Q: Which surface does the binder cover? The target is a DUF2007 domain-containing protein from Bacillota, possibly just one domain of it: MNCPECDSNLYDVNHPCPKCGLDLSRSAWVVIATITPPEDAVLESLIQSFGIPVRLIHSVGSVLGLAIGPLGEVKIAVPEQYAARVRQLLAAEAEERS

The starting nanobody is: DVQLVESGGGSVQAGGSLRLSCAASGKTGSILTMGWFRQAPGKEREGVAAGIRVGGRTYYADSVKGRFTVSLDNAENTVYLQMNSLKPEDTALYYCAASQLILFSFSDEDEIDYWGQGTQVTVSS

This is the structural model for those sequences.
């Protein structure tokens, strides 16, 4: 994946950028989607294919030992430095398919 | 930085049809979901229908499924709401709404970034 500040190749989010020192492990994460399974896995894979770190935030309550809830929604988050880029890439993907 | 302009509201008899349009202008490249909320007199504003630019997925409130159809024109940055088989309980102020998020459930106002001024729909019995 590429550093959003200097476009250097990054190994992962847990190591600072070797060129500019940006530390994504300390970045704020912003929500870019509220969706449901199984589309959460599809969107996660798509964002990862752009080389962008992604987290899934589950809003799940336990009912009788089951990990399900009436909400069932999953929030998809990326580091704030990637948020605008992710929105642009997703919008461009939609235009390509239409 | 984004403006939403609604049109197409009006009065019809029960069983009739109306088509709402909402055009987005300005910095629209970040918008991923567009759709409609409505507010009937004395009630809270509620989500009605939405289209998601990625994947072509749509959302509908249970009360309008099978009667309303939302569609997006990505080239014109315009969302439409075709309302068929209208009932008096569909009478409301209809708001265009847009979000920078992909939203599968278009019902939480806190997730909406831009609002239109609203267009009135009145359905008489």
């Amino acid at each position: 994946m590429n550093c959003p500040e200097c476009d250097s190749n990054l190994y992962d989010v847990n190591h600072p950028c070797p060129k500019c020192g940006l530390d994504l492990s300390r970045s704020a994460w912003v929500v870019i989607a509220t969706i449901t399974p199984p589309e959460d896995a599809v969107l996660e894979s798509l964002i990862q294919s752009f080389g962008i770190p992604v987290r899934l935030i589950h809003s799940v309550g336990s009912v009788l030992g089951l990990a399900i809830g009436p909400l069932g929604e999953v929030k998809i988050a990326v580091p704030e430095q990637y948020a605008a880029r992710v929105r642009q890439l997703l919008a461009a993907e939609a235009e390509e398919r239409s | 930085d984004v403006q939403l302009v609604e049109s197409g509201g009006g009065s019809v008899q029960a069983g009739g049809s109306l088509r709402l349009s909402c055009a987005a202008s300005g910095k629209t490249g970040s918008i991923l979901t567009m759709g409609w909320f409505r507010q009937a007199p004395g009630k809270e504003r509620e989500g009605v229908a939405a289209g998601i630019r990625v994947g072509g997925r749509t959302y509908y409130a249970d009360s309008v499924k099978g009667r309303f159809t939302v569609s997006l024109d990505n080239a014109e940055n315009t969302v439409y709401l075709q309302m068929n088989s209208l009932k008096p309980e569909d009478t409301a102020l209809y708001y265009c709404a847009a979000s920078q998020l992909i939203l599968f459930s278009f019902s939480d106002e806190d997730e909406i970034d831009y609002w239109g001024q609203g267009t009135q729909v009145t359905v008489s019995s």

A: A patch of strand and helix: the target's strand V31 to I35, neighbouring T36, E73 and K75, a helix bearing E39, V42 and L43, and another running from A84 to E95. All structures and binding outcomes here are computed, not measured. Numbering is sequential along each chain, without an antibody scheme.

Q: What does F104L do, in the binder's CDR3?

A: The starting design has no reliable placement on the target, so F104 has no assignable partners. Predicted binding is reduced, and the placement stays uncertain.

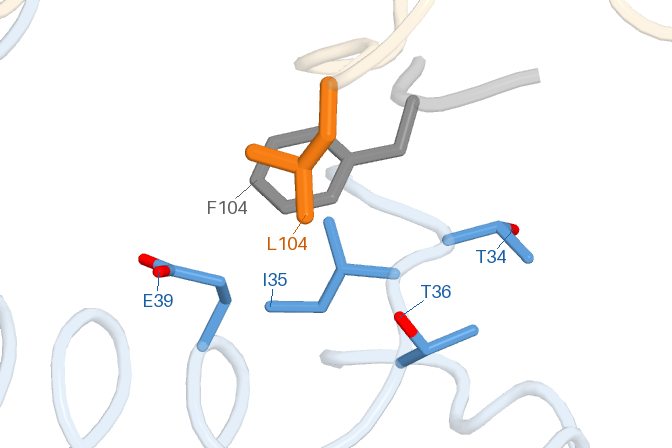
F104L near target T34, I35, T36 and E39, with the old side chain gray, the new one orange and target residues blue. These views use one predicted model apiece and draw its polar contacts as dashes; the discussion ignores those that don't recur across predictions.

Q: And F104L together with R53Y, in CDR2?

A: Neither original residue has defined contacts. This design is also predicted to bind more weakly, with no dependable pose to explain why.

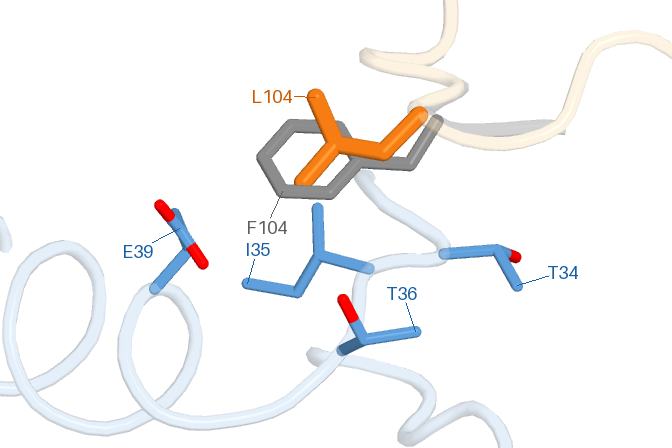
F104L beside target T34, I35, T36 and E39.

Q: What about R57S/L101E, spanning CDR2 and CDR3?

A: The original contacts are again unknown. Predicted binding is reduced and the pose unresolved, so the starting design remains the parent sequence.

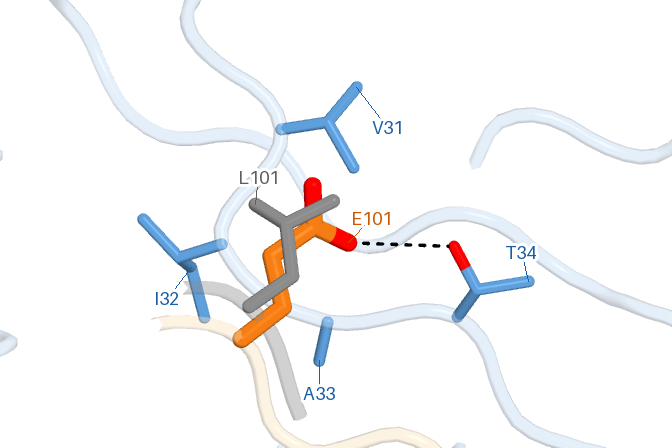
L101E beside target V31 to T34.

Q: How does Q100L/I102V fare, in CDR3?

A: Neither residue has established partners beforehand. Predicted binding is improved, and this becomes the parent sequence. A defined pose emerges: L100 rests against target R87 and makes a backbone hydrogen bond to it. V102 forms backbone-to-backbone hydrogen bonds with target I32 and T34 and touches A33 and I35. CDR3 appears to pair with the target's strand, an arrangement valine suits, though neither mutation can be credited alone.

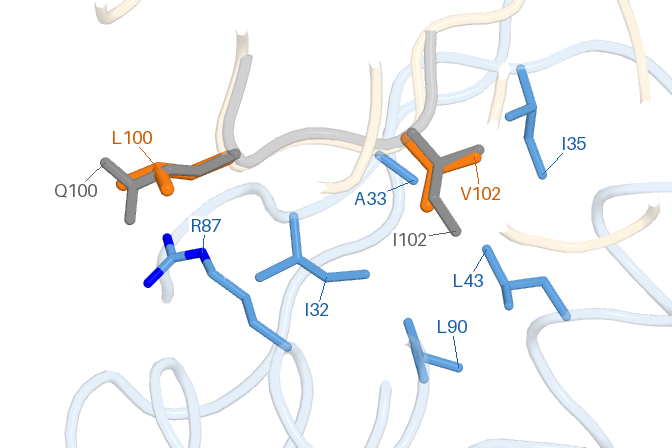
Q100L/I102V with target I32, A33, I35, L43, R87 and L90.

Q: What happens with G55K, in CDR2?

A: G55 only grazes target R97. Predicted binding is greatly reduced, and the pose becomes unreliable. A long, charged side chain may be hard to accommodate here.

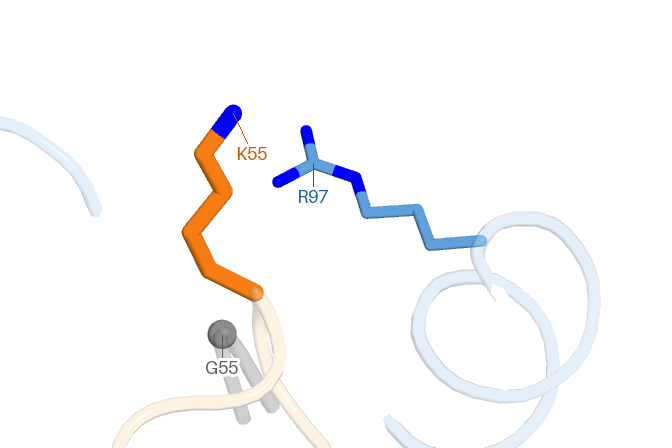
G55K near target R97.

Q: And L101F/V102L?

A: L101 lies against target V31 and I32, while V102 pairs with the strand. The design is predicted to bind much more weakly and has no settled placement. Extra bulk at either position could disturb the pairing.

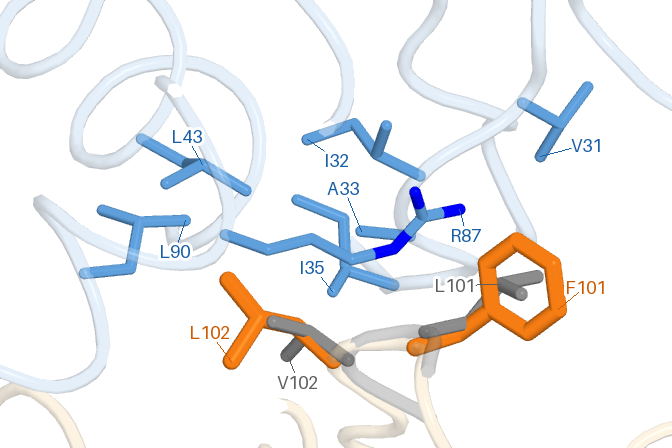
L101F/V102L with target V31, I32, A33, I35, L43, R87 and L90.

Q: What about R57I/L103D?

A: R57 forms a salt bridge with target E39, and L103 brushes T34. Predicted binding is sharply reduced, leaving no trustworthy pose. Isoleucine cannot form that bridge, but the new charge at 103 may also contribute.

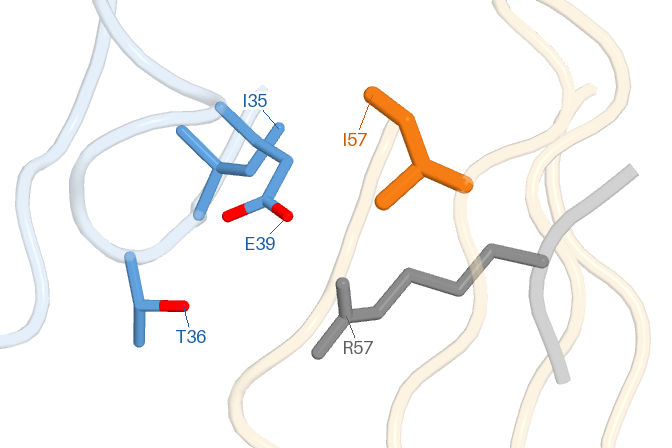
R57I near target I35, T36 and E39.

Q: Does G56L, in CDR2, make a difference?

A: G56 has no consistent target contact. Predicted binding is essentially unchanged, so the parent sequence stays. L56 reaches target E39, and binder V102 picks up L43, yet added contact brings no evident benefit.

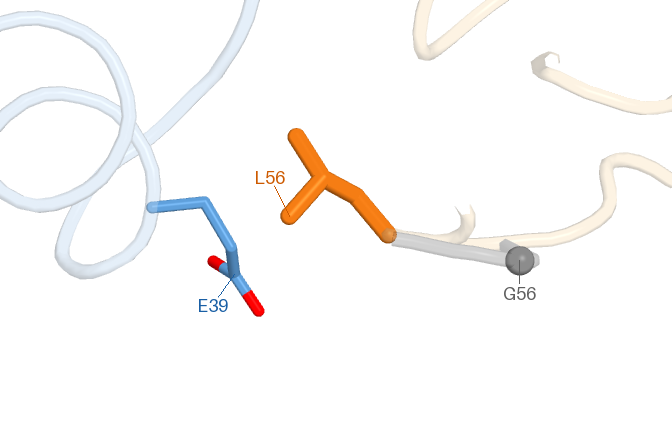
G56L near target E39, with the old binder laid onto the new pose.

Q: What does L32K do, in CDR1?

A: L32 nestles against target R87, L90 and A91. This design is predicted to bind far more weakly, and its placement is uncertain. Lysine probably puts a charge into a nonpolar contact, beside an already positive arginine.

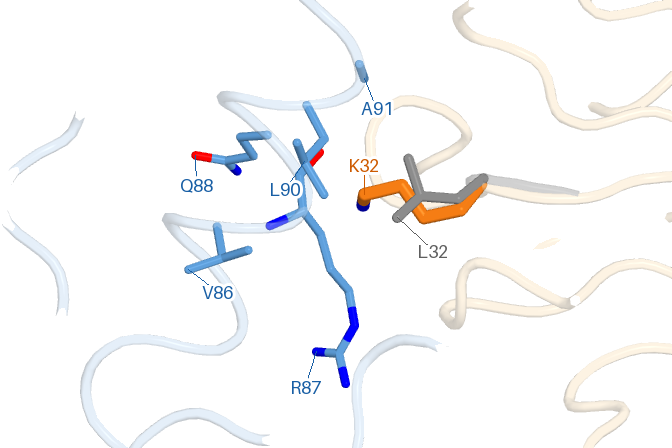
L32K with target V86, R87, Q88, L90 and A91.

Q: And S30L/S105D?

A: S30, in CDR1, touches target R87, while S105, in CDR3, skims E73. Predicted binding is greatly reduced, with no dependable pose. Leucine might crowd the helix, or aspartate might repel E73; the pair cannot be separated.

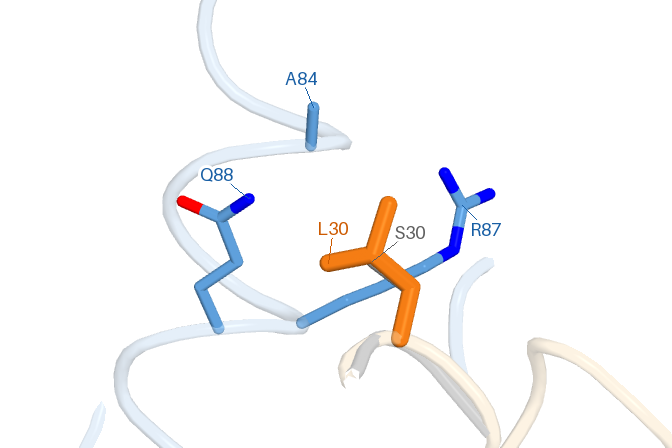
S30L near target A84, R87 and Q88.

Q: How about E111Q, in CDR3?

A: E111 hydrogen-bonds to target T34 and forms a salt bridge with K75. Predicted binding is heavily reduced, and the pose is no longer defined. Glutamine keeps the size and can still hydrogen-bond, which points to the lost charge.

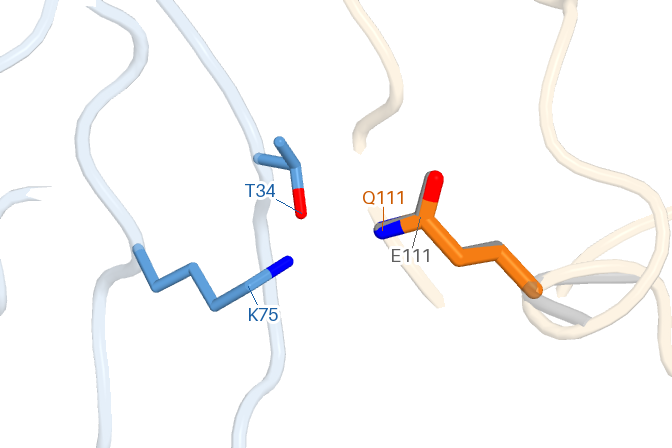
E111Q with target T34 and K75.

Q: What does G55E do?

A: It replaces the glycine that lightly touches target R97. The design is predicted to bind much more weakly, without a reliable placement. Both charges fare badly here, so simple attraction or repulsion by R97 seems an insufficient explanation.

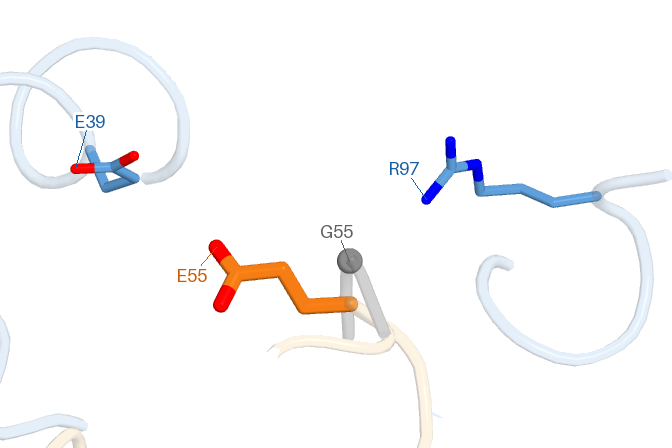
G55E near target E39 and R97.

Q: What about F104L in the current parent sequence?

A: F104 now makes a backbone-to-backbone hydrogen bond with target T34 and lies against I35 and E39. Predicted binding is reduced. Leucine keeps those partners, and binder V102 gains L43, so the contacts alone do not explain it. The broader aromatic ring may cover this surface better.

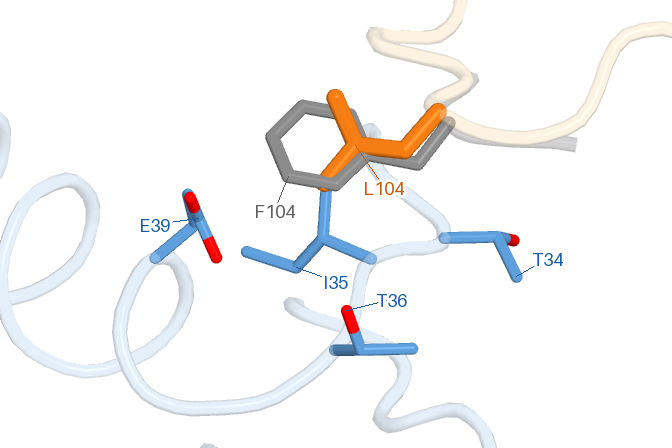
F104L with target T34, I35, T36 and E39.

Q: And G29L/R57Q?

A: G29, in CDR1, grazes target R87, Q88 and A91, and R57 bridges to E39. Predicted binding is greatly reduced, and the placement becomes doubtful. Losing the salt bridge is one plausible cause, and crowding at 29 another.

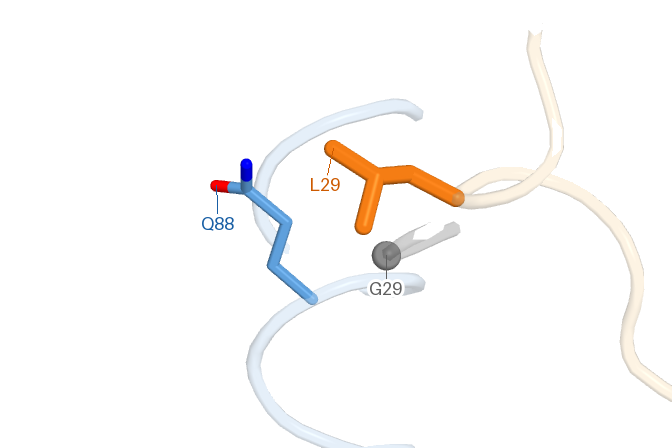
G29L near target Q88.

Q: What does L101E do on its own?

A: L101 sits against target V31 and I32. The design is predicted to bind more tightly and becomes the parent sequence. E101 keeps both contacts and adds a hydrogen bond to target T34, while binder E111 loses its own bond to that threonine. Glutamate seems to suit this mixed surface, offering a nonpolar stem and a polar tip. Its earlier poor showing comes alongside R57S and without Q100L/I102V, so context apparently matters.

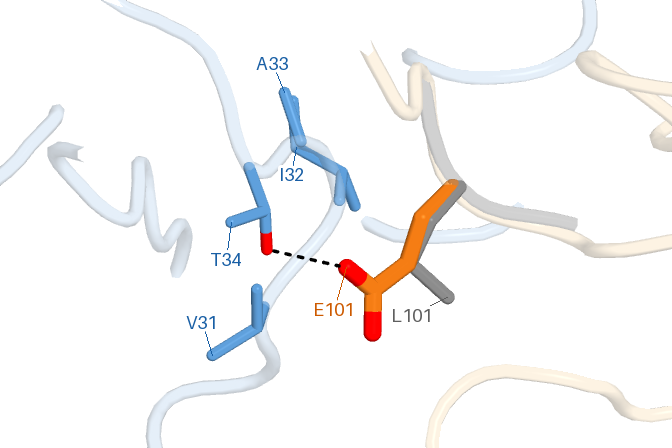
L101E with target V31, I32, A33 and T34.

Q: How does S30N fare?

A: S30 rests against target R87. Predicted binding is about unchanged, and the mutation is not kept. Asparagine makes the same contact, suggesting either modest polar side chain serves.

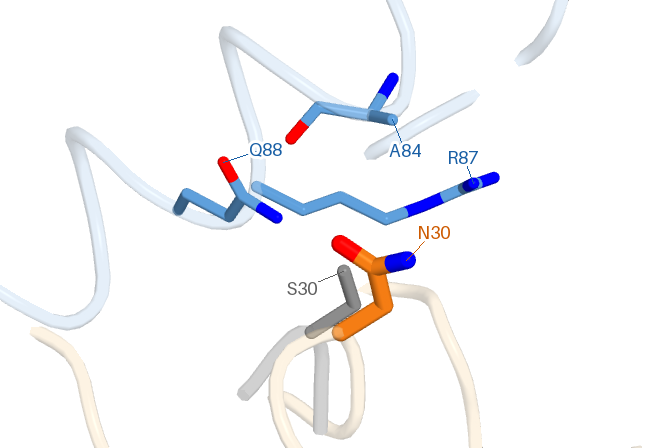
S30N near target A84, R87 and Q88.

Q: And G55F?

A: G55 has only its glancing contact with target R97. Predicted binding is improved, giving a new parent sequence. F55 lies across target E39, V42 and L43, although binder V54 loses contact with L90. The ring probably covers a largely nonpolar helix face, which would also explain why lysine and glutamate fit poorly.

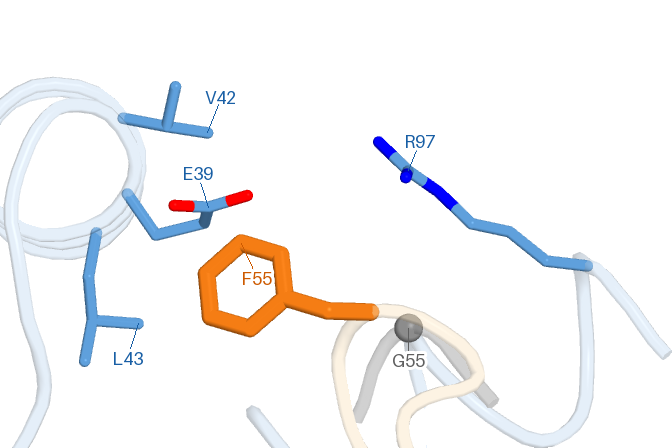
G55F with target E39, V42, L43 and R97.

Q: What about E101Y/V102I?

A: E101 touches target V31 and I32 and hydrogen-bonds to T34; V102 pairs with the strand and contacts A33 and I35. Predicted binding is greatly reduced. Y101 retains only I32, whereas I102 keeps valine's contacts and adds L43. The losses at 101 are a plausible cause, but extra bulk at 102 cannot be excluded.

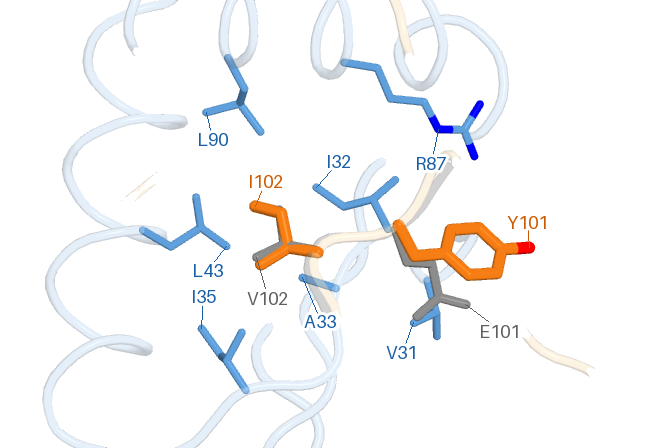
E101Y/V102I with target V31, I32, A33, I35, L43, R87 and L90.

Q: What does R53G do?

A: R53 makes only faint contact with target A91 and A94. Predicted binding is essentially unchanged, so the parent sequence stands. G53 still skims A94, and binder V54 regains L90. The arginine appears to contribute little.

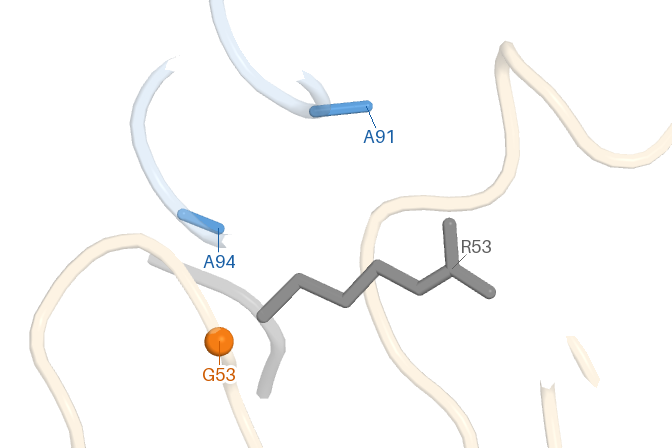
R53G near target A91 and A94.

Q: Which design is best overall?

A: G55F/Q100L/L101E/I102V is predicted to bind much more tightly than the start, with moderate confidence in the modelled interface. Its sequence is: DVQLVESGGGSVQAGGSLRLSCAASGKTGSILTMGWFRQAPGKEREGVAAGIRVFGRTYYADSVKGRFTVSLDNAENTVYLQMNSLKPEDTALYYCAASLEVLFSFSDEDEIDYWGQGTQVTVSS

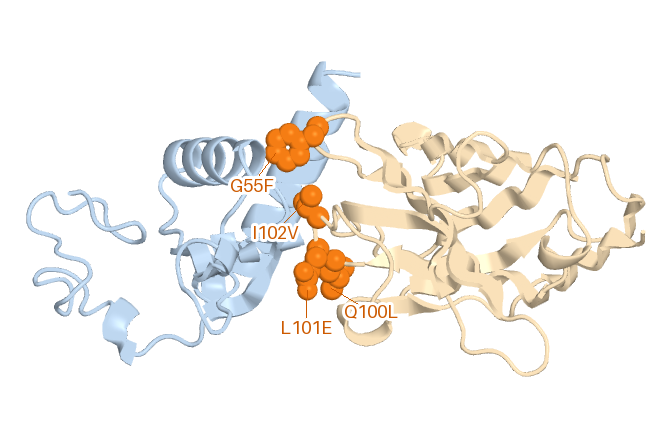
The final complex, with the target pale blue, the binder pale orange and side chains that differ from the start as orange spheres.

Q: What does this target want from a binder?

A: The predictions favor a CDR3 that pairs with the target's strand through the backbones of V102 and F104. They favor compact valine at 102, an aromatic ring at 104 over target I35, T36 and E39, and glutamate at 101 to reach T34. Leucine at 100, supported only jointly with V102, lies against target R87.

On the helices, they favor nonpolar side chains: binder F55 over V42 and L43, and L32 against L90 and A91. A modest polar residue suffices at 30. Charged residues belong where they have partners, with binder E111 opposite K75 and probably R57 opposite E39, although 57 is never mutated alone.

They argue against charge at 55, lysine at 32, neutralizing 111, shrinking 104 to leucine and enlarging 101 and 102 together. Extra contact, as at 56, does not by itself improve predicted binding.